Substitutions in a minibinder against a Methylosinus DUF6980 protein

The target is a DUF6980 domain-containing protein from Methylosinus, or possibly one domain of it.

Target sequence: MQKRYLLRLKRDEFCCDHLYRVITDGSFLVYDDEKREFLVLRPYAESADQLDYCPWCASRMPASLNDAWYAAVEKSIPNFDEFSTPRAQIPLAFRSSAWWKKQKL

Starting binder sequence: QKRNSKDGYSLLNIRVPPDEDDSPDEYIVIQKISSDPSRPVTLTEDELQEIKDLLKLWGLSEELIKEVEKKAKEYMPQ

The two are predicted to dock like this:
């Protein structure tokens, strides 16, 4: 995991105050806003486990948009390769939550 | 607004407004995570420009964008 931009985060997007504070304070629990995933960092942050339920209020987390993100990006960039395609070629909306919030996913 | 280092990685976390304020309904948060726990995480010029472009895409005011830029520059190499 190399860099992240959470950007515009609103309290009403989160199931409870505790999760909201943990995400906005910065911790081992990170939010991937591009794919709408909550991730628990493993040592060295080279991998992470997806969180399916909030450990404080037990609410179910929103469904991951991982598959949808790749499908949409691949439609925009034929032969997209996560490891070799420069980030600047990815449309700006896909580099944050904008692409899925505009679609109301 | 703060940098956090945990076992096995380093984390830069910038939050506007900062933690001392009341509980606002909305934050602008910039995070960068590095697998190198021995070094502080810094922002590059390209990353700062991408952040500014994203804030403009969201339609945020130039005043707020400048505030975020000012905070982010504190974490760029000198």
């Amino acid at each position: 995991m190399q860099k992240r931009y959470l950007l515009r985060l609103k309290r009403d997007e989160f199931c409870c105050d505790h999760l909201y504070r943990v995400i906005t304070d910065g911790s081992f629990l990170v939010y991937d806003d591009e794919k709408r995933e909550f991730l628990v960092l493993r040592p060295y942050a080279e991998s992470a486990d997806q969180l399916d339920y909030c450990p404080w209020c037990a609410s179910r987390m929103p469904a991951s948009l991982n598959d949808a993100w790749y499908a949409a990006v691949e439609k925009s960039i034929p032969n997209f390769d996560e490891f070799s395609t420069p980030r600047a070629q990815i449309p700006l909306a896909f580099r944050s939550s904008a692409w899925w919030k505009k679609q109301k996913l | 607004q703060k940098r956090n280092s945990k076992d096995g990685y380093s984390l830069l976390n910038i939050r506007v407004p900062p933690d001392e304020d009341d509980s606002p309904d909305e934050y602008i948060v910039i995070q960068k995570i590095s697998s190198d726990p021995s070094r502080p995480v810094t922002l590059t010029e390209d990353e700062l420009q991408e952040i500014k472009d994203l804030l403009k895409l969201w339609g945020l005011s130039e005043e707020l964008i400048k505030e975020v830029e000012k905070k982010a520059k504190e974490y760029m190499p000198q």

All structures and changes in binding described here come from prediction, not from measurement.

Trial 1 changes the binder's R to I at position 15, D to P at 25, Y to P at 27 and I to P at 33. R15 forms a salt bridge with target D25, binder D25 and Y27 make backbone hydrogen bonds with target R11 and L9, and I33 rests on target V30 and L41. Predicted affinity is far lower than for the starting design. The binder adopts a different pose without these contacts, and P27 only grazes target A88 and R95. Proline lacks a backbone amide hydrogen, so the prolines probably disrupt strand pairing with the target.

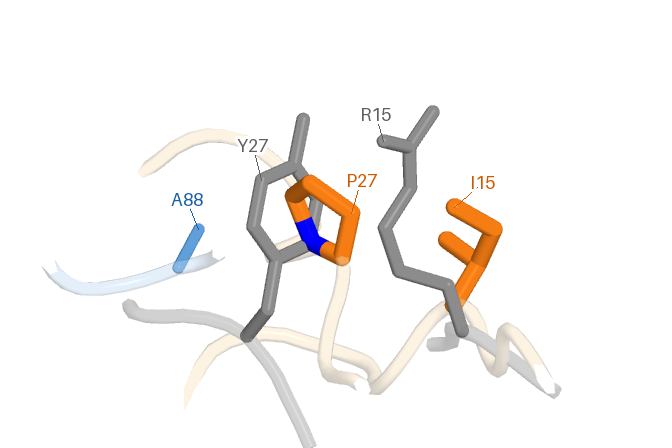
Y to P at 27 and R to I at 15 with target A88, the old binder overlaid on the new pose (old side chains gray, new orange, target blue). In every panel, a dashed line is a polar contact in that particular model; the discussion ignores those that don't recur across predictions.

Trial 2, again on the starting design, changes D to G at position 19, L to A at 60 and K to E at 71. Only L60 has a steady partner, target R8. The variant comes out behind in the prediction. A60 no longer reaches the target, and binder I28 and V29 lose some packing. Alanine may be too short here, though the other substitutions could affect the fold.

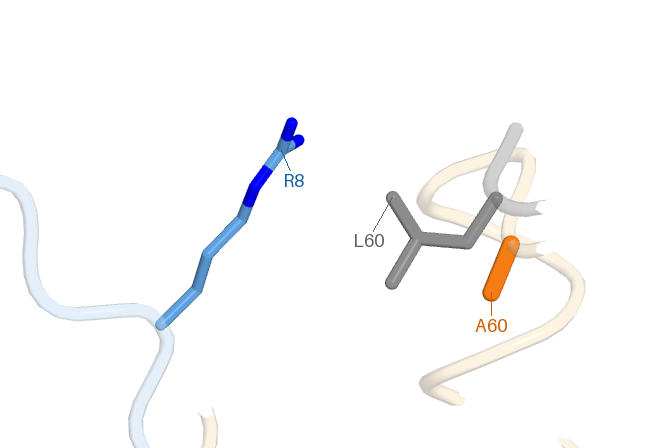
L to A at 60, with target R8.

Trial 3 changes Q to N at position 31, L to I at 54 and L to E at 60. Q31 hydrogen-bonds to the backbone of target R4 and I23, L54 lies against target L7 and L92, and L60 against target R8. Predicted affinity is higher, and all three substitutions are carried forward in the current lead. The N31 backbone pairs with target Y5, I54 sits among target L6, L92, R95 and S96, and E60 adds a salt bridge to target R8. Adjusted strand pairing, helix packing and charge complementarity may each contribute.

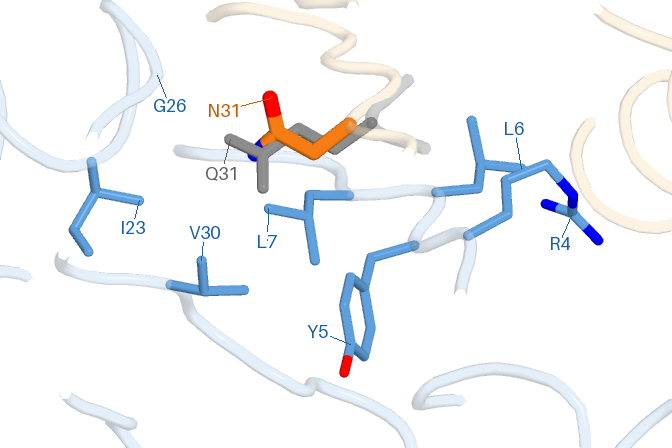
Q to N at 31, with target R4, Y5, L6 and I23.

Trial 4 changes L to M at position 43, E to R at 47 and E to M at 60. L43 brushes target R4, while E47 and E60 form salt bridges with target R4 and R8. By the model, this variant is much less likely to bind than the current lead. Both bridges disappear, and R47 approaches the like charge of target R87. These target arginines probably favor acidic partners.

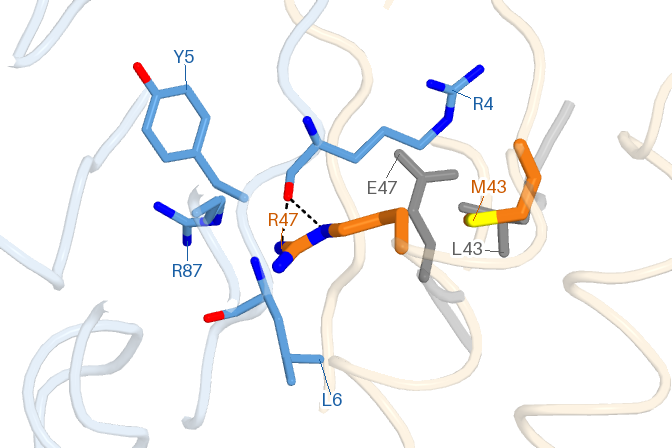
E to R at 47 and L to M at 43, with target R4 and R87.

Trial 5 changes Y to I at position 9, R to H at 15, I to W at 28 and E to Q at 50. Y9 touches target L41, Y44 and A45, R15 pairs with target D25, I28 touches target R8, and E50 bridges target R4, R87 and R95. The prediction puts this variant far behind. W28 spreads over target L6, L7 and R8, but H15 and Q50 trade salt bridges for hydrogen bonds, and I9 leaves target Y44 and A45. These losses plausibly outweigh the added packing.

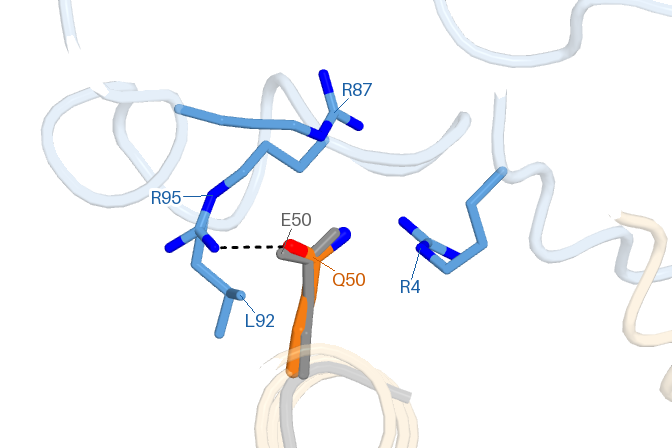
E to Q at 50, with target R4, R87, L92 and R95.

Trial 6 changes D to G at position 25, I to L at 33 and E to M at 60. Binder D25 hydrogen-bonds to target R11 and Y20, I33 fits against target Y5, V30 and L41, and E60 pairs with target R8. Predicted affinity is lower. G25 loses target Y20, L33 keeps its backbone bond but packs only against target L41, and M60 touches target R8 without a salt bridge. Both the altered branching at 33 and the missing charge at 60 may matter.

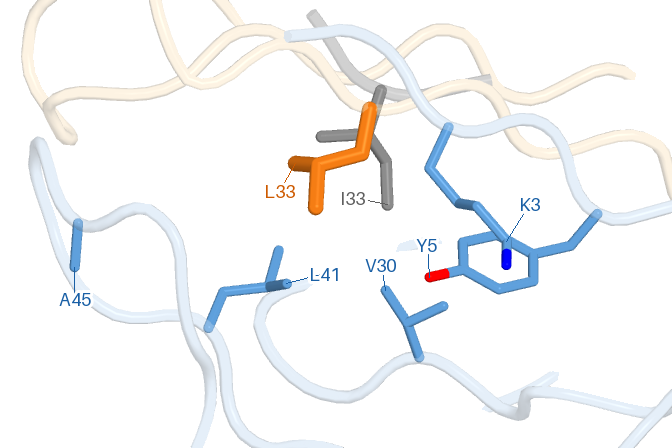
I to L at 33, with target K3, Y5, V30 and L41.

Trial 7 changes K to L at position 2, L to H at 11, N to Q at 31 and I to V at 51. K2 bonds to the backbone of target D25 and G26, L11 covers target G26 and S27, N31 pairs with target Y5, and I51 touches target R4 and L6. The model rates binding as much less likely. H11 and Q31 gain hydrogen bonds to target G26 and I23, but L2 disengages and V51 retains only target L6. Reduced packing at 11 and 51 is one possible cause.

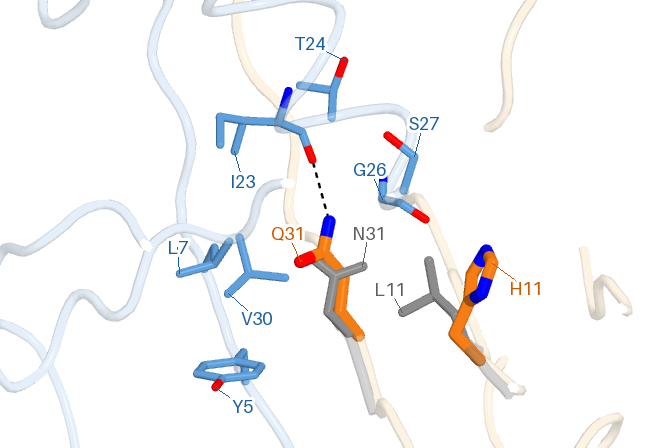
N to Q at 31 and L to H at 11, with target Y5, I23, G26 and S27.

Trial 8 changes N to Q at position 31, E to A at 60 and K to A at 71. N31 pairs with target Y5 and E60 with target R8, while K71, in the second helix, has no stable partner. This design falls behind in the prediction. Q31 again reaches the backbone of target I23, but A60 loses contact. The missing salt bridge is a likely cause, although it is not tested alone.

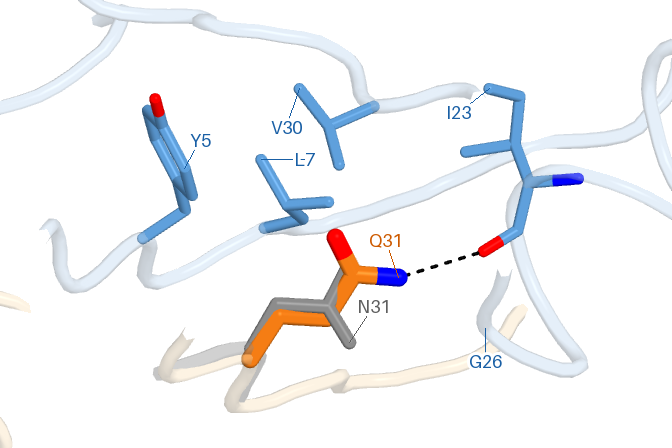
N to Q at 31, with target Y5 and I23.

Trial 9 changes E to Q at position 26, I to V at 30, I to F at 33 and I to L at 54. On the pairing strand, E26 touches target K10, I30 target R4, and I33 target Y5, V30 and L41; helical I54 meets the patch around target L92. The result is lower predicted affinity. F33 and L54 keep the same partners, Q26 adds target R8, and V30 loses target R4. These modest differences do not clearly explain the outcome.

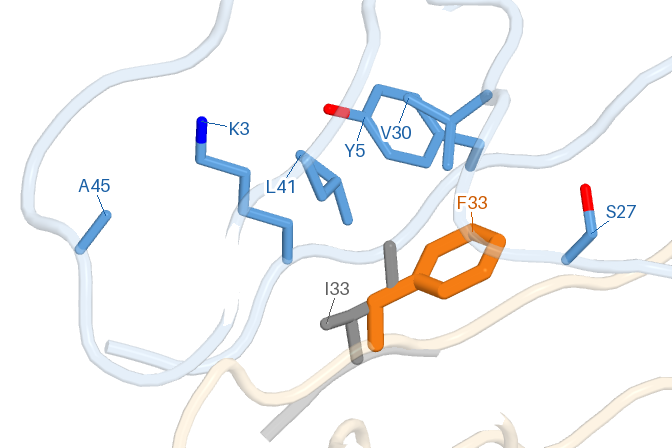
I to F at 33, with target Y5, V30 and L41.

Trial 10 changes D to Y at position 7, V to W at 29, N to W at 31 and S to L at 35. The original residues make backbone hydrogen bonds with target Y44, L7, Y5 and M1, respectively. Predicted affinity drops sharply. Both tryptophans preserve strand pairing, and W31 extends to target G26, S27, V30 and L41. However, L35 loses the bonds to target M1, and binder Y9 leaves target L41 and A45. The large rings may crowd out neighboring contacts.

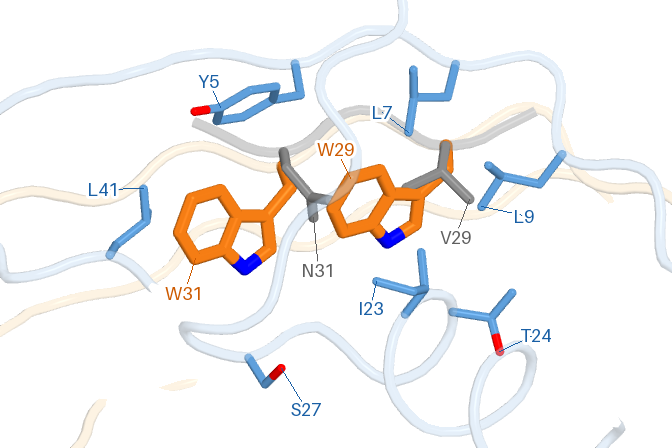
N to W at 31 and V to W at 29, with target Y5, L7, L9 and L41.

Trial 11 changes E to K at position 26, L to V at 43, L to V at 55 and W to L at 58. E26 touches target K10, L43 skims target R4, L55 meets target L6, and W58 covers target L6, L7 and R8 while hydrogen-bonding to target S96. The variant comes out far behind in the prediction. Of the new residues, only L58 holds contact, with target R8 and A98. Smaller side chains probably leave the helix underpacked, and target K10 may repel K26.

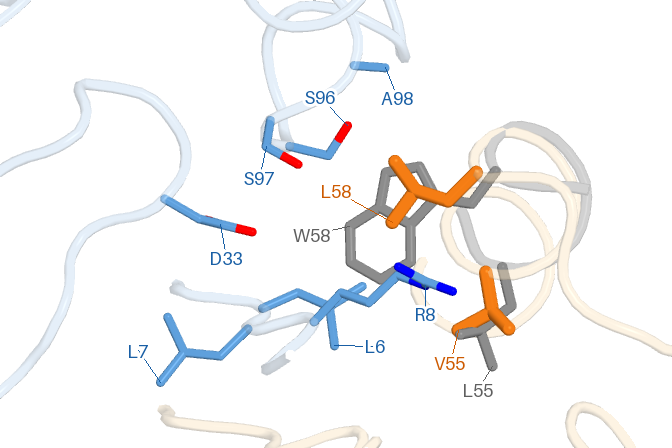
W to L at 58 and L to V at 55, with target L6, R8, S96 and A98.

Trial 12 changes D to E at position 25, E to Y at 47, I to D at 51 and D to F at 53. Binder D25 bonds to target R11 and Y20, E47 pairs with target R4, I51 touches target R4 and L6, and D53 touches target L92. Binding is far less likely, by the model. No reliable pose emerges, so new contacts cannot be assigned. Placing a charge at 51, beside hydrophobic target L6, is one conceivable problem.

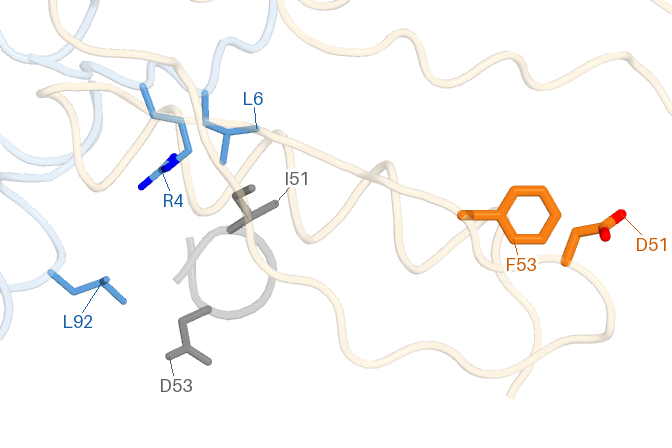
I to D at 51 and D to F at 53, overlaid on the earlier pose, with target R4, L6 and L92.

Trial 13 changes K to D at position 2, N to L at 13, P to A at 24 and L to A at 57. K2 and N13 bond to the target backbone across T24 to G26, the P24 backbone bonds to target Y20, and L57 covers target L92, A93 and A98. Predicted affinity is much lower. Those hydrogen bonds vanish, L13 lies against target D25, and A57 scarcely reaches target L92. Lost helix packing and a poor match to the acidic target D25 may both contribute.

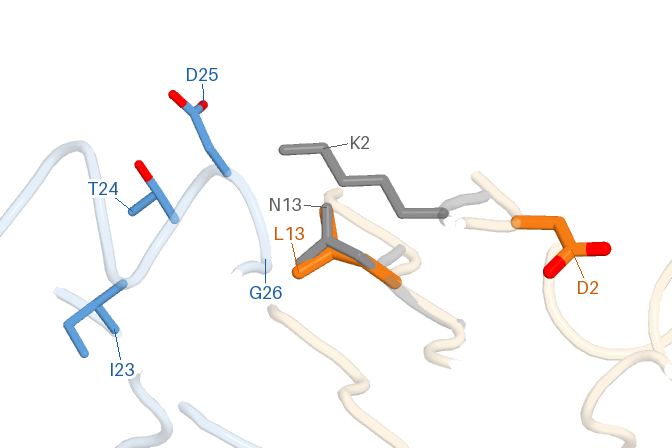
N to L at 13 and K to D at 2, with target T24, D25 and G26.

Trial 14 changes K to Y at position 2, D to G at 7, G to N at 8 and E to D at 47. K2 bonds to target D25 and G26, D7 bonds to target Y44, which G8 just grazes, and E47 pairs with target R4. The variant comes out ahead in the prediction and becomes the current lead. Y2 has no lasting contact, but binder Q1 and R3 take over bonding to that stretch of target backbone. N8 assumes the backbone bond to target Y44 and packs against target P43, while D47 keeps the salt bridge. The rearranged N-terminal segment may fit better, though no substitution can be credited alone.

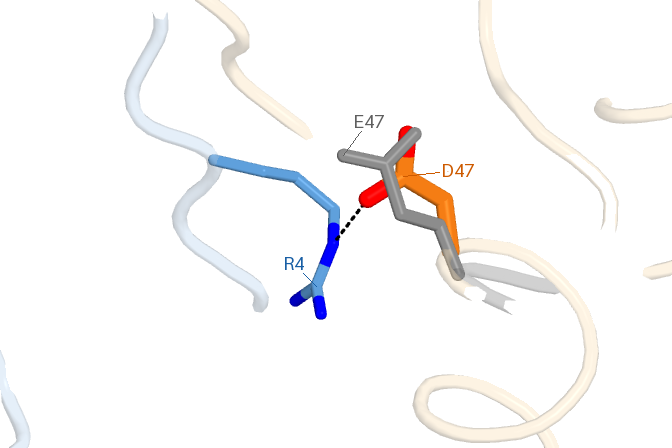
E to D at 47, with target R4.

Trial 15 changes R to N at position 3, I to V at 30 and I to M at 54. R3 bonds to the backbone of target D25 and G26, I30 touches target R4, and I54 touches target L6, L92 and S96. Predicted affinity is far below that of the current lead. N3 disengages, binder Q1 loses its hydrogen bond, V30 retains its partner, and M54 exchanges target S96 for R95. A loosened N-terminus and altered helix packing are plausible causes.

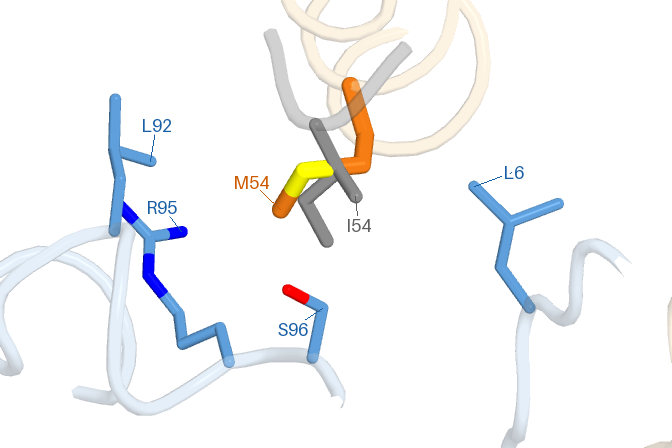
I to M at 54, with target L6, L92, R95 and S96.

Trial 16 changes N to I at position 8, E to Y at 50 and I to T at 54. N8 engages target P43 and Y44, E50 bridges target R4, R87 and R95, and I54 touches target L6, L92 and S96. The prediction places the variant far behind. I8 shifts to target L41, Y50 replaces salt bridges with packing and a hydrogen bond, and T54 retains only target L6. Binder Q1 and R3 also lose their bonds. Tyrosine's contacts apparently cannot offset these losses.

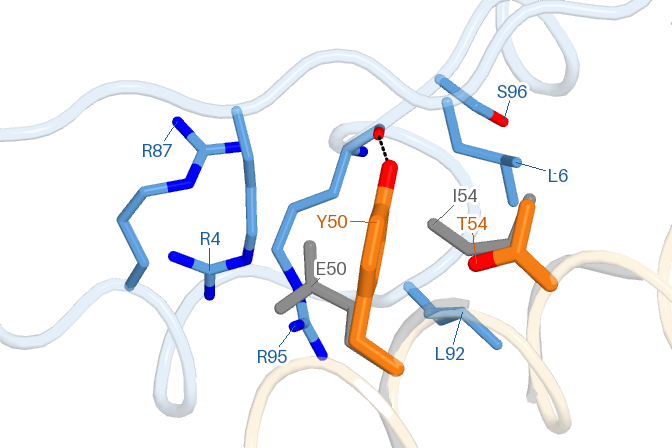
E to Y at 50 and I to T at 54, with target R4, L6, R87 and R95.

The best predicted design is that of trial 14, combining Y2, G7, N8 and D47 with N31, I54 and E60 from trial 3.

Final binder sequence: QYRNSKGNYSLLNIRVPPDEDDSPDEYIVINKISSDPSRPVTLTEDDLQEIKDILKLWGESEELIKEVEKKAKEYMPQ

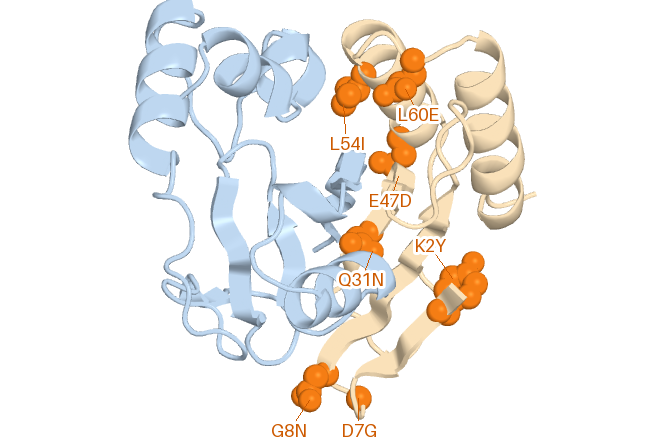
The final complex, target pale blue and binder pale orange, with side chains that differ from the start as orange spheres.

Because substitutions come in groups, preferences at single positions are inferences. The predictions favor a binder strand that pairs with the target's N-terminal strand through Y27, V29, N31 and I33, with a compact polar side chain at 31 and isoleucine at 33. They favor acidic residues at 47, 50 and 60, facing target R4, R87, R95 and R8, and a hydrophobic helix face of I51, I54, L55, L57 and W58 over the patch around target L6 and L92. Binder R3, N13 and R15 supply hydrogen bonds and positive charge around target T24 to G26, while binder N8 and Y9 engage the loop around target Y44. The predictions disfavor variants that put proline or bulkier rings in the pairing strand, remove or reverse the charges facing the arginines, or make the helix's hydrophobic side chains smaller or polar.